Designing a minibinder for UPF0223 protein lp_2149

How can a small helical protein fit a surface that mixes acidic side chains, exposed loop backbone and hydrophobic patches? Polar groups need new partners when they lose their water, while nonpolar groups need a matching shape. This site on UPF0223 protein lp_2149, from Lactiplantibacillus plantarum, poses that problem to a 73-residue minibinder. All complexes here are modelled, and the binding outcomes are predicted from them, not measured.

Target sequence: MKMPKHNDNYQYPLDETWTTAEIIKVTTFYQAIEAANEGTIATADLLAAYRDFKTVVPAKSEEKRLARDYEAASGYRIYQTMRAAQETNKQRFQYRD

Starting binder: MSESQKLAKKFKKRLNEEYDKSTNKTEEIKELKAYILKIIKRILGGEVPEKDLRQEINLVRSLLSAFIKMVKQ

Predicted structure:
Amino acid sequence: MKMPKHNDNYQYPLDETWTTAEIIKVTTFYQAIEAANEGTIATADLLAAYRDFKTVVPAKSEEKRLARDYEAASGYRIYQTMRAAQETNKQRFQYRD
Amino acid sequence: MSESQKLAKKFKKRLNEEYDKSTNKTEEIKELKAYILKIIKRILGGEVPEKDLRQEINLVRSLLSAFIKMVKQ
Repeated sequence: MKMPKHNDNYQYPLDETWTTAEIIKVTTFYQAIEAANEGTIATADLLAAYRDFKTVVPAKSEEKRLARDYEAASGYRIYQTMRAAQETNKQRFQYRD
Repeated sequence: MSESQKLAKKFKKRLNEEYDKSTNKTEEIKELKAYILKIIKRILGGEVPEKDLRQEINLVRSLLSAFIKMVKQ
């Protein structure tokens, strides 16, 4: 049974100047973070999604701003999730606070 | 019809309404509209597993919000 969350209806932080291809990369990454926090994801898939996200958001300051907005909306912590994913040698990854 | 399918139909109606009344119909806007419709059609066609429906609804809601802002610029 999926645990209900009161903030299940949140919006991803998006930039209206992005192309459709860039939006796809960024939202794919947001969904990969959700998968890691709510269930499991292949470690390689999360790392690949992050790499694609960084091609859209190469500046660290912009990455931090989006991560703050995403956490405010979803409750999921991008930095901590990615740090744990980069440190594991497991093929399947999950993140729990 | 599931709650997710009811929402997807509402999103589809809103997407088409905002596009139709917009004068801003660039290729970028058309491409984003097509992508949103692709996801909506998967939801309506029962192609999205139940465990993923909330995520796909949140994705469509987010994309639609961005789309509406883009067509009004």

At the start, binder helix 2 lies against target T19, T20, I23 and I24. Helix 3 meets the target's loop from D8 to E16 and its helical residues T27, Q31, E34 and E38. Every replacement is in the binder, and each variant is compared with the working design, the best so far.

1. Is binding gained or reduced with L63F and M70H? Greatly reduced, by prediction, so the starting binder stays. Binder L63 only grazes target L14, I23 and T27, whereas phenylalanine presses against I23, I24 and T27. Histidine keeps methionine's contact with target E16 and adds a hydrogen bond to its backbone. Elsewhere, binder L32 loses target I23 and binder E56 loses target Q31. The larger ring may shift the helices, but neither replacement is tested alone.

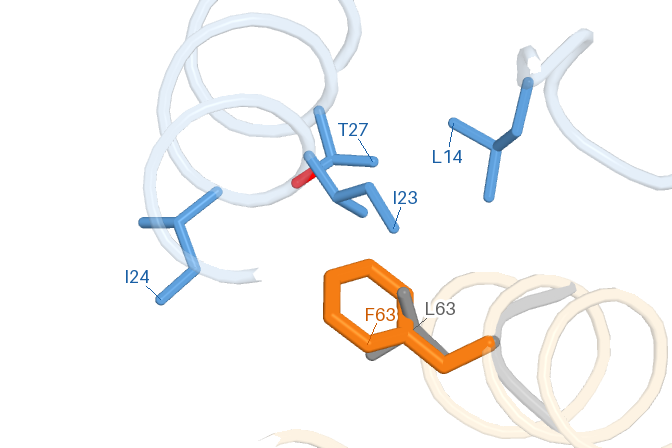
L63F near target L14, I23, I24 and T27, with the old side chain gray, the new one orange and target residues blue. Each close-up shows one of several predicted models, with close polar atoms joined by dashes; the text counts only contacts that most of the models share.

2. After S2T, E28K, Q55N and E56Q, how well does this binder bind? It is predicted to bind better, and becomes the working design. On helix 2, K28 makes new hydrogen bonds to the backbone of target E16 and W18. On helix 3, N55 trades packing against target E34 for hydrogen bonds with Q31 and E38, while Q56 preserves the bond to target Q31. Binder position 2 makes no lasting contact. Removing two negative charges and adding a positive one plausibly suits this acidic surface, though the credit cannot be divided.

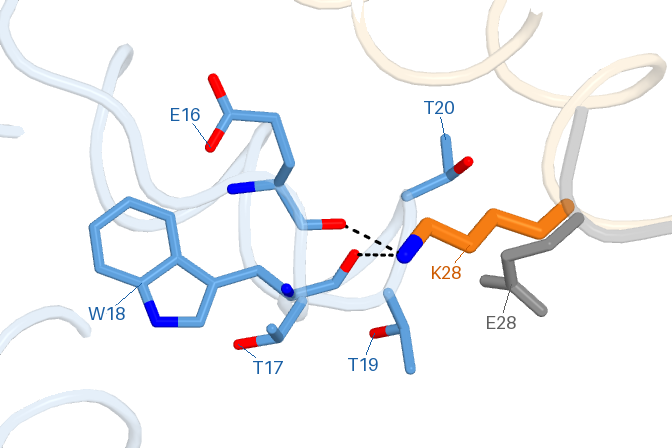
E28K beside target E16, T17, W18, T19 and T20.

3. How do L7E, L32F, R54K and A66L affect recognition of the target? Predicted recognition suffers badly, and the variant is dropped. In the working design, L32 rests against target T20, R54 engages target D8 and E38, A66 skims target L14 and E16, and L7 makes no stable contact. The variant cannot be placed reliably, so its contacts cannot explain the loss.

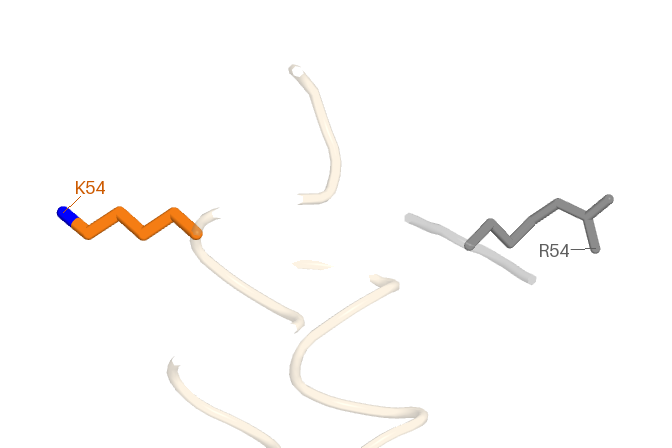
R54K, with the earlier binder overlaid on the variant.

4. Do Y35W, R54K, N55K and S65Q make a better, worse or equivalent binder? A far worse one in the prediction, and nothing is kept. Beforehand, binder Y35 lies against target I24, R54 and N55 both engage target E38, and S65 brushes target Q11. Afterwards no dependable arrangement emerges, leaving the responsible replacement unknown.

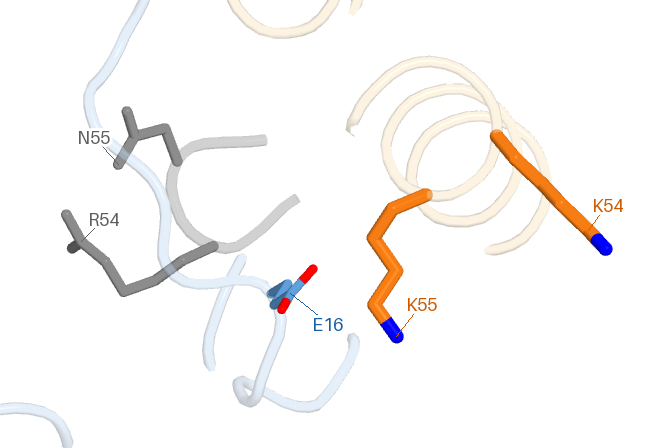
R54K and N55K with target E16, the earlier binder overlaid on the variant.

5. Is binding gained or reduced with Y35F and N55K? Predicted binding is reduced, and the working design stands. Binder F35 keeps target I24 and also reaches T20. K55 forms a salt bridge with target E38 in place of asparagine's hydrogen bonds to Q31 and E38. Meanwhile binder K28 exchanges its bonds to the backbone of target E16 and W18 for one to T17. An exposed charge pair may not repay the hydrogen bonds given up.

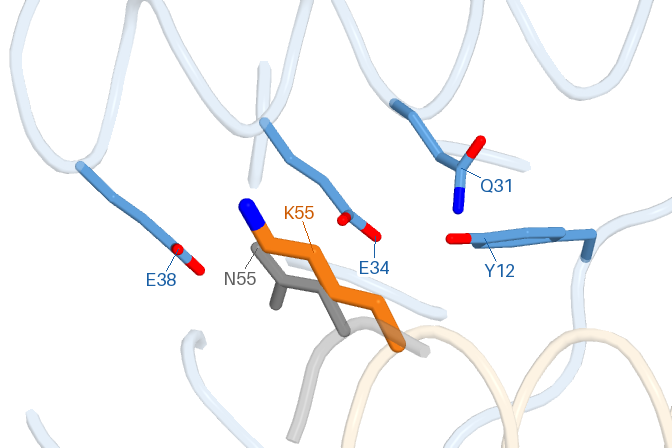
N55K near target Y12, Q31, E34 and E38.

6. After K38E, R54K, N55Q and K69E, how well does the binder bind? Less well, the prediction says, so these are set aside. Binder K54 pairs with target D8 and E38, and Q55 hydrogen-bonds to target Q31 and E34, although binder Q56 loses its bond. K69E turns a salt bridge with target E16 into a meeting of negative charges, a plausible source of the loss. Binder position 38 has no regular partner, but its reversal also makes the binder more negative.

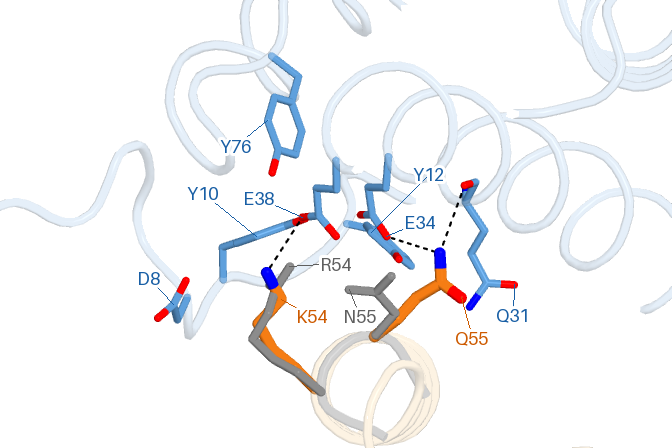
R54K and N55Q among target D8, Q31, E34 and E38.

7. What do L32Q, N58Q, S65T and K69N do to recognition? Modelled recognition suffers greatly, and the variant is discarded. Binder position 58 moves from the backbone of target D8 to hydrogen bonds with Y10, Y12 and E34, and T65 gains one to target Q11. However, Q32 only brushes target T20, where leucine sits firmly, and N69 has a hydrogen bond to target E16 instead of a salt bridge. The new polar contacts apparently fail to offset lost packing and charge pairing.

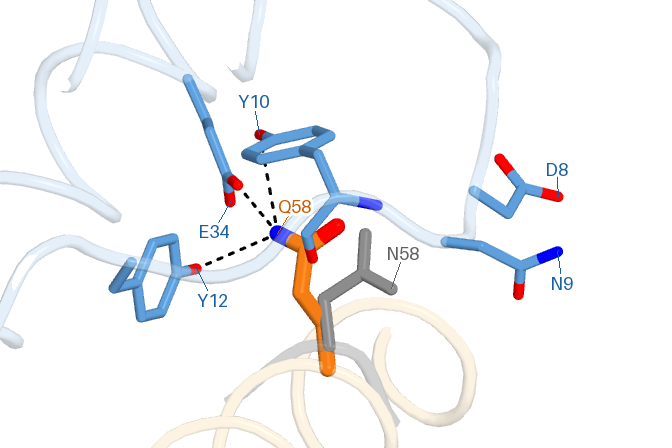
N58Q beside target D8, N9, Y10, Y12 and E34.

8. Is the binder better, worse or equivalent with K28N, L32Y, Q56L and L63Y? Much worse, as computed, so the working design remains. Asparagine shortens the side chain that reaches the backbone of target E16 and W18, and leucine cannot supply glutamine's bond to target Q31. The tyrosines add bulk where leucines lie near target T20 and I23. Any of these could matter, but the modelled complex is too uncertain to tell.

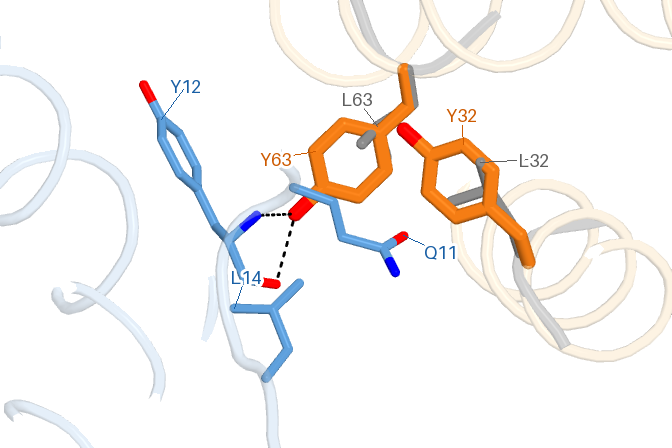
L63Y and L32Y with target Q11, Y12 and L14, the earlier binder overlaid on the variant.

9. Is binding gained or reduced with N55F and S62Y? Sharply reduced in the prediction, and neither is retained. Binder S62 nestles against target Y12 and hydrogen-bonds to its backbone, while N55 bonds to target Q31 and E38. Aromatic rings may be too bulky for these polar spots, though the variant has no trustworthy placement to confirm it.

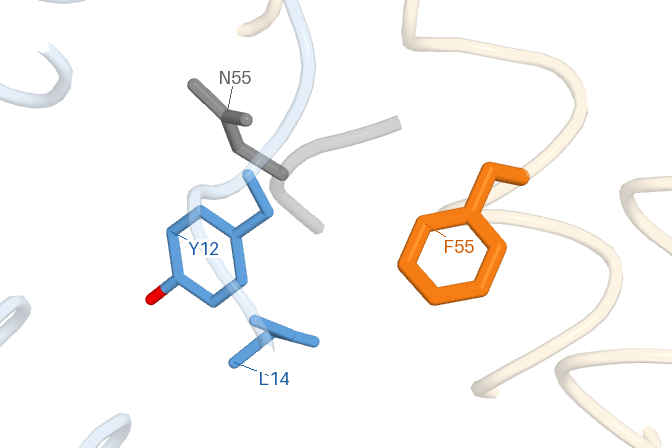
N55F with target Y12 and L14, the earlier binder overlaid on the variant.

10. After R14I, T23G, K41E and R54K, how well does the binder bind? It is expected to bind about as well as before, and the working design is unchanged. Binder positions 14, 23 and 41 make no lasting target contact either way. K54 loses arginine's bond to the backbone of target D8 but still lies against that residue and pairs with target E38. Either positive side chain seems to serve.

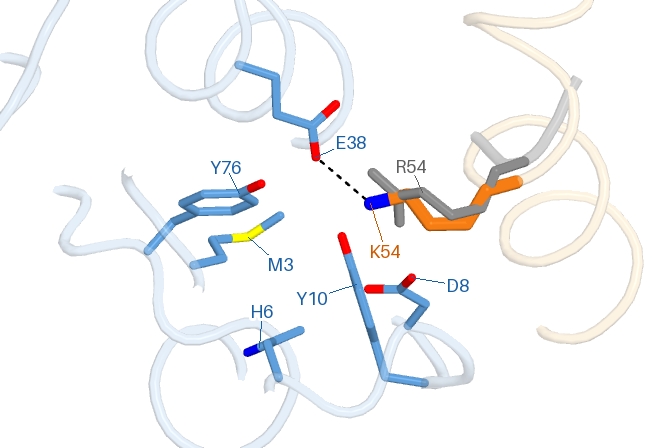
R54K near target D8, Y10, E38 and Y76.

11. How does recognition respond to L7E, L32F, K33Y and A66L? Predicted recognition improves, and all four enter the working design. Where alanine hardly reaches the target, L66 fits against target L14, D15, E16 and I23. F32 shifts its packing from target T20 to I23, while binder E7 and Y33 have no regular partners. Fuller cover of the hydrophobic patch is a plausible benefit. Yet variant 3 shares three of these replacements, with R54K instead of K33Y, and the contacts do not explain the contrast.

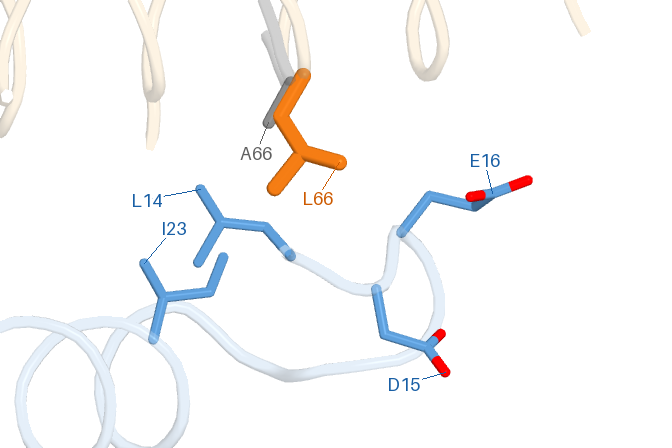
A66L beside target L14, D15, E16 and I23.

12. Do R54W, N55F, S62I and L66W give a better, worse or equivalent binder? A far worse one by prediction, so none is carried forward. The replacements remove the charge that pairs with target E38 and the small hydroxyl side chain beside target Y12, and put a large ring where leucine fits against target L14 and I23. Crowding and lost polar partners are possible causes, but no convincing complex is available to show them.

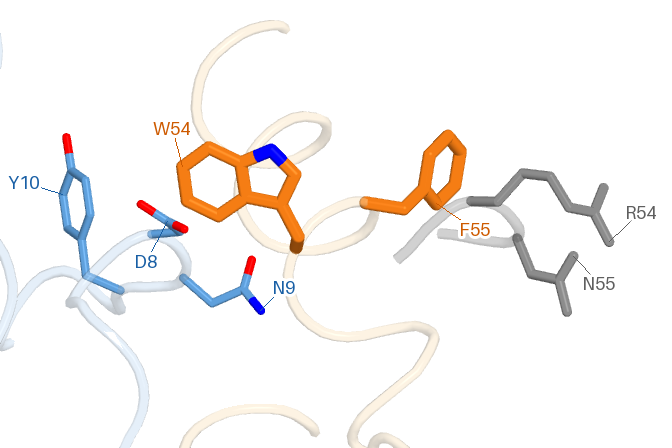
R54W and N55F with target D8, N9 and Y10, the earlier binder overlaid on the variant.

13. Is binding gained or reduced with I39V and R54K? A slight gain is predicted, and both join the working design. Like arginine, K54 rests against target D8 and forms a salt bridge with target E38. Binder position 39 has no stable target contact before or after, so the contacts leave this small gain unexplained.

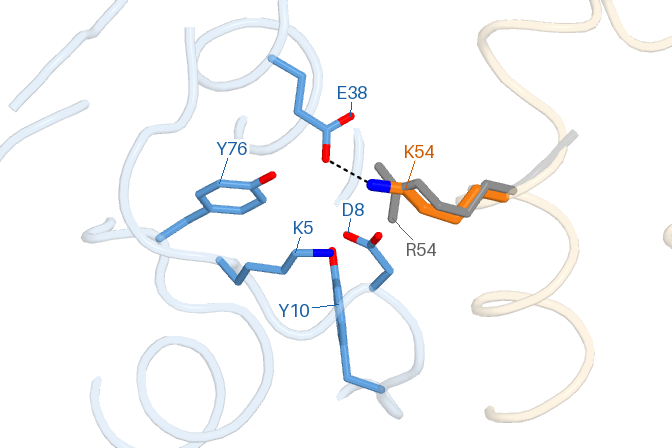
R54K among target K5, D8, Y10, E38 and Y76.

14. After K28Y, E31T, K54S and L59I, how well does the binder bind? Far less well, according to the prediction, and the variant is dropped. It gives up the lysines that engage the target's E16 to W18 backbone and its E38 side chain. It also reshapes binder E31, which meets target T20, and L59, which meets target Y12 and T27. Losing positive charge may hurt, but the new contacts cannot be established.

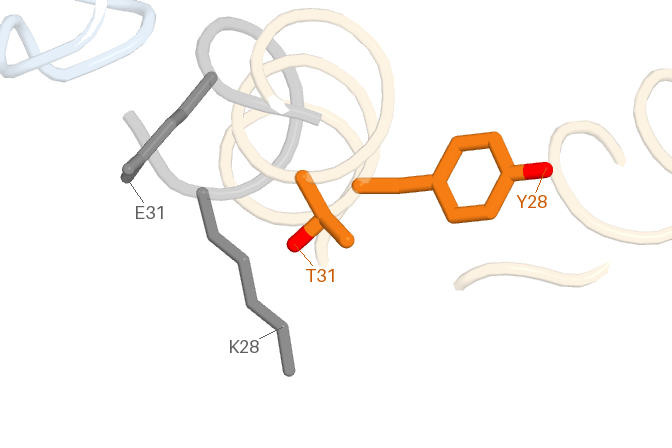
K28Y and E31T, with the earlier binder overlaid on the variant.

The best design overall is variant 13, predicted to bind far better than the start. It carries S2T, L7E, E28K, L32F, K33Y, I39V, R54K, Q55N, E56Q and A66L.

Final binder: MTESQKEAKKFKKRLNEEYDKSTNKTEKIKEFYAYILKVIKRILGGEVPEKDLKNQINLVRSLLSLFIKMVKQ

Its interface is modelled with confidence. It contains every replacement from the unsuccessful variant 3, a warning against judging individual replacements from a group's result.

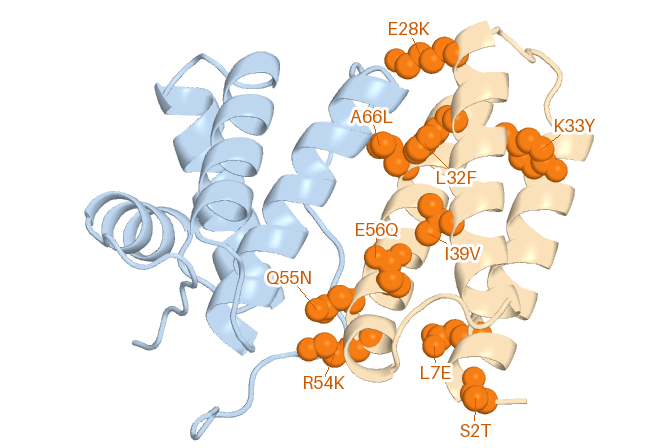
The final complex, with the target pale blue, the binder pale orange and side chains that differ from the start as orange spheres.

What does this target want from a binder? On helix 2, the predictions favor lysine at 28 to hydrogen-bond with the backbone of target E16, T17 and W18, and aromatic side chains at 32 and 35 to cover target T20, I23 and I24. On helix 3, they favor leucine at 59 against target Y12 and T27, and at 66 against target L14 and I23. Around these, they favor a positive charge at binder position 54 for target E38, amides at 55 and 56 near target Q31, and the compact polar N58 and S62 for the target's loop backbone. They generally disfavor combinations that put large rings at binder positions 55, 62 or 63, a polar side chain at 32, or a negative charge facing target E16.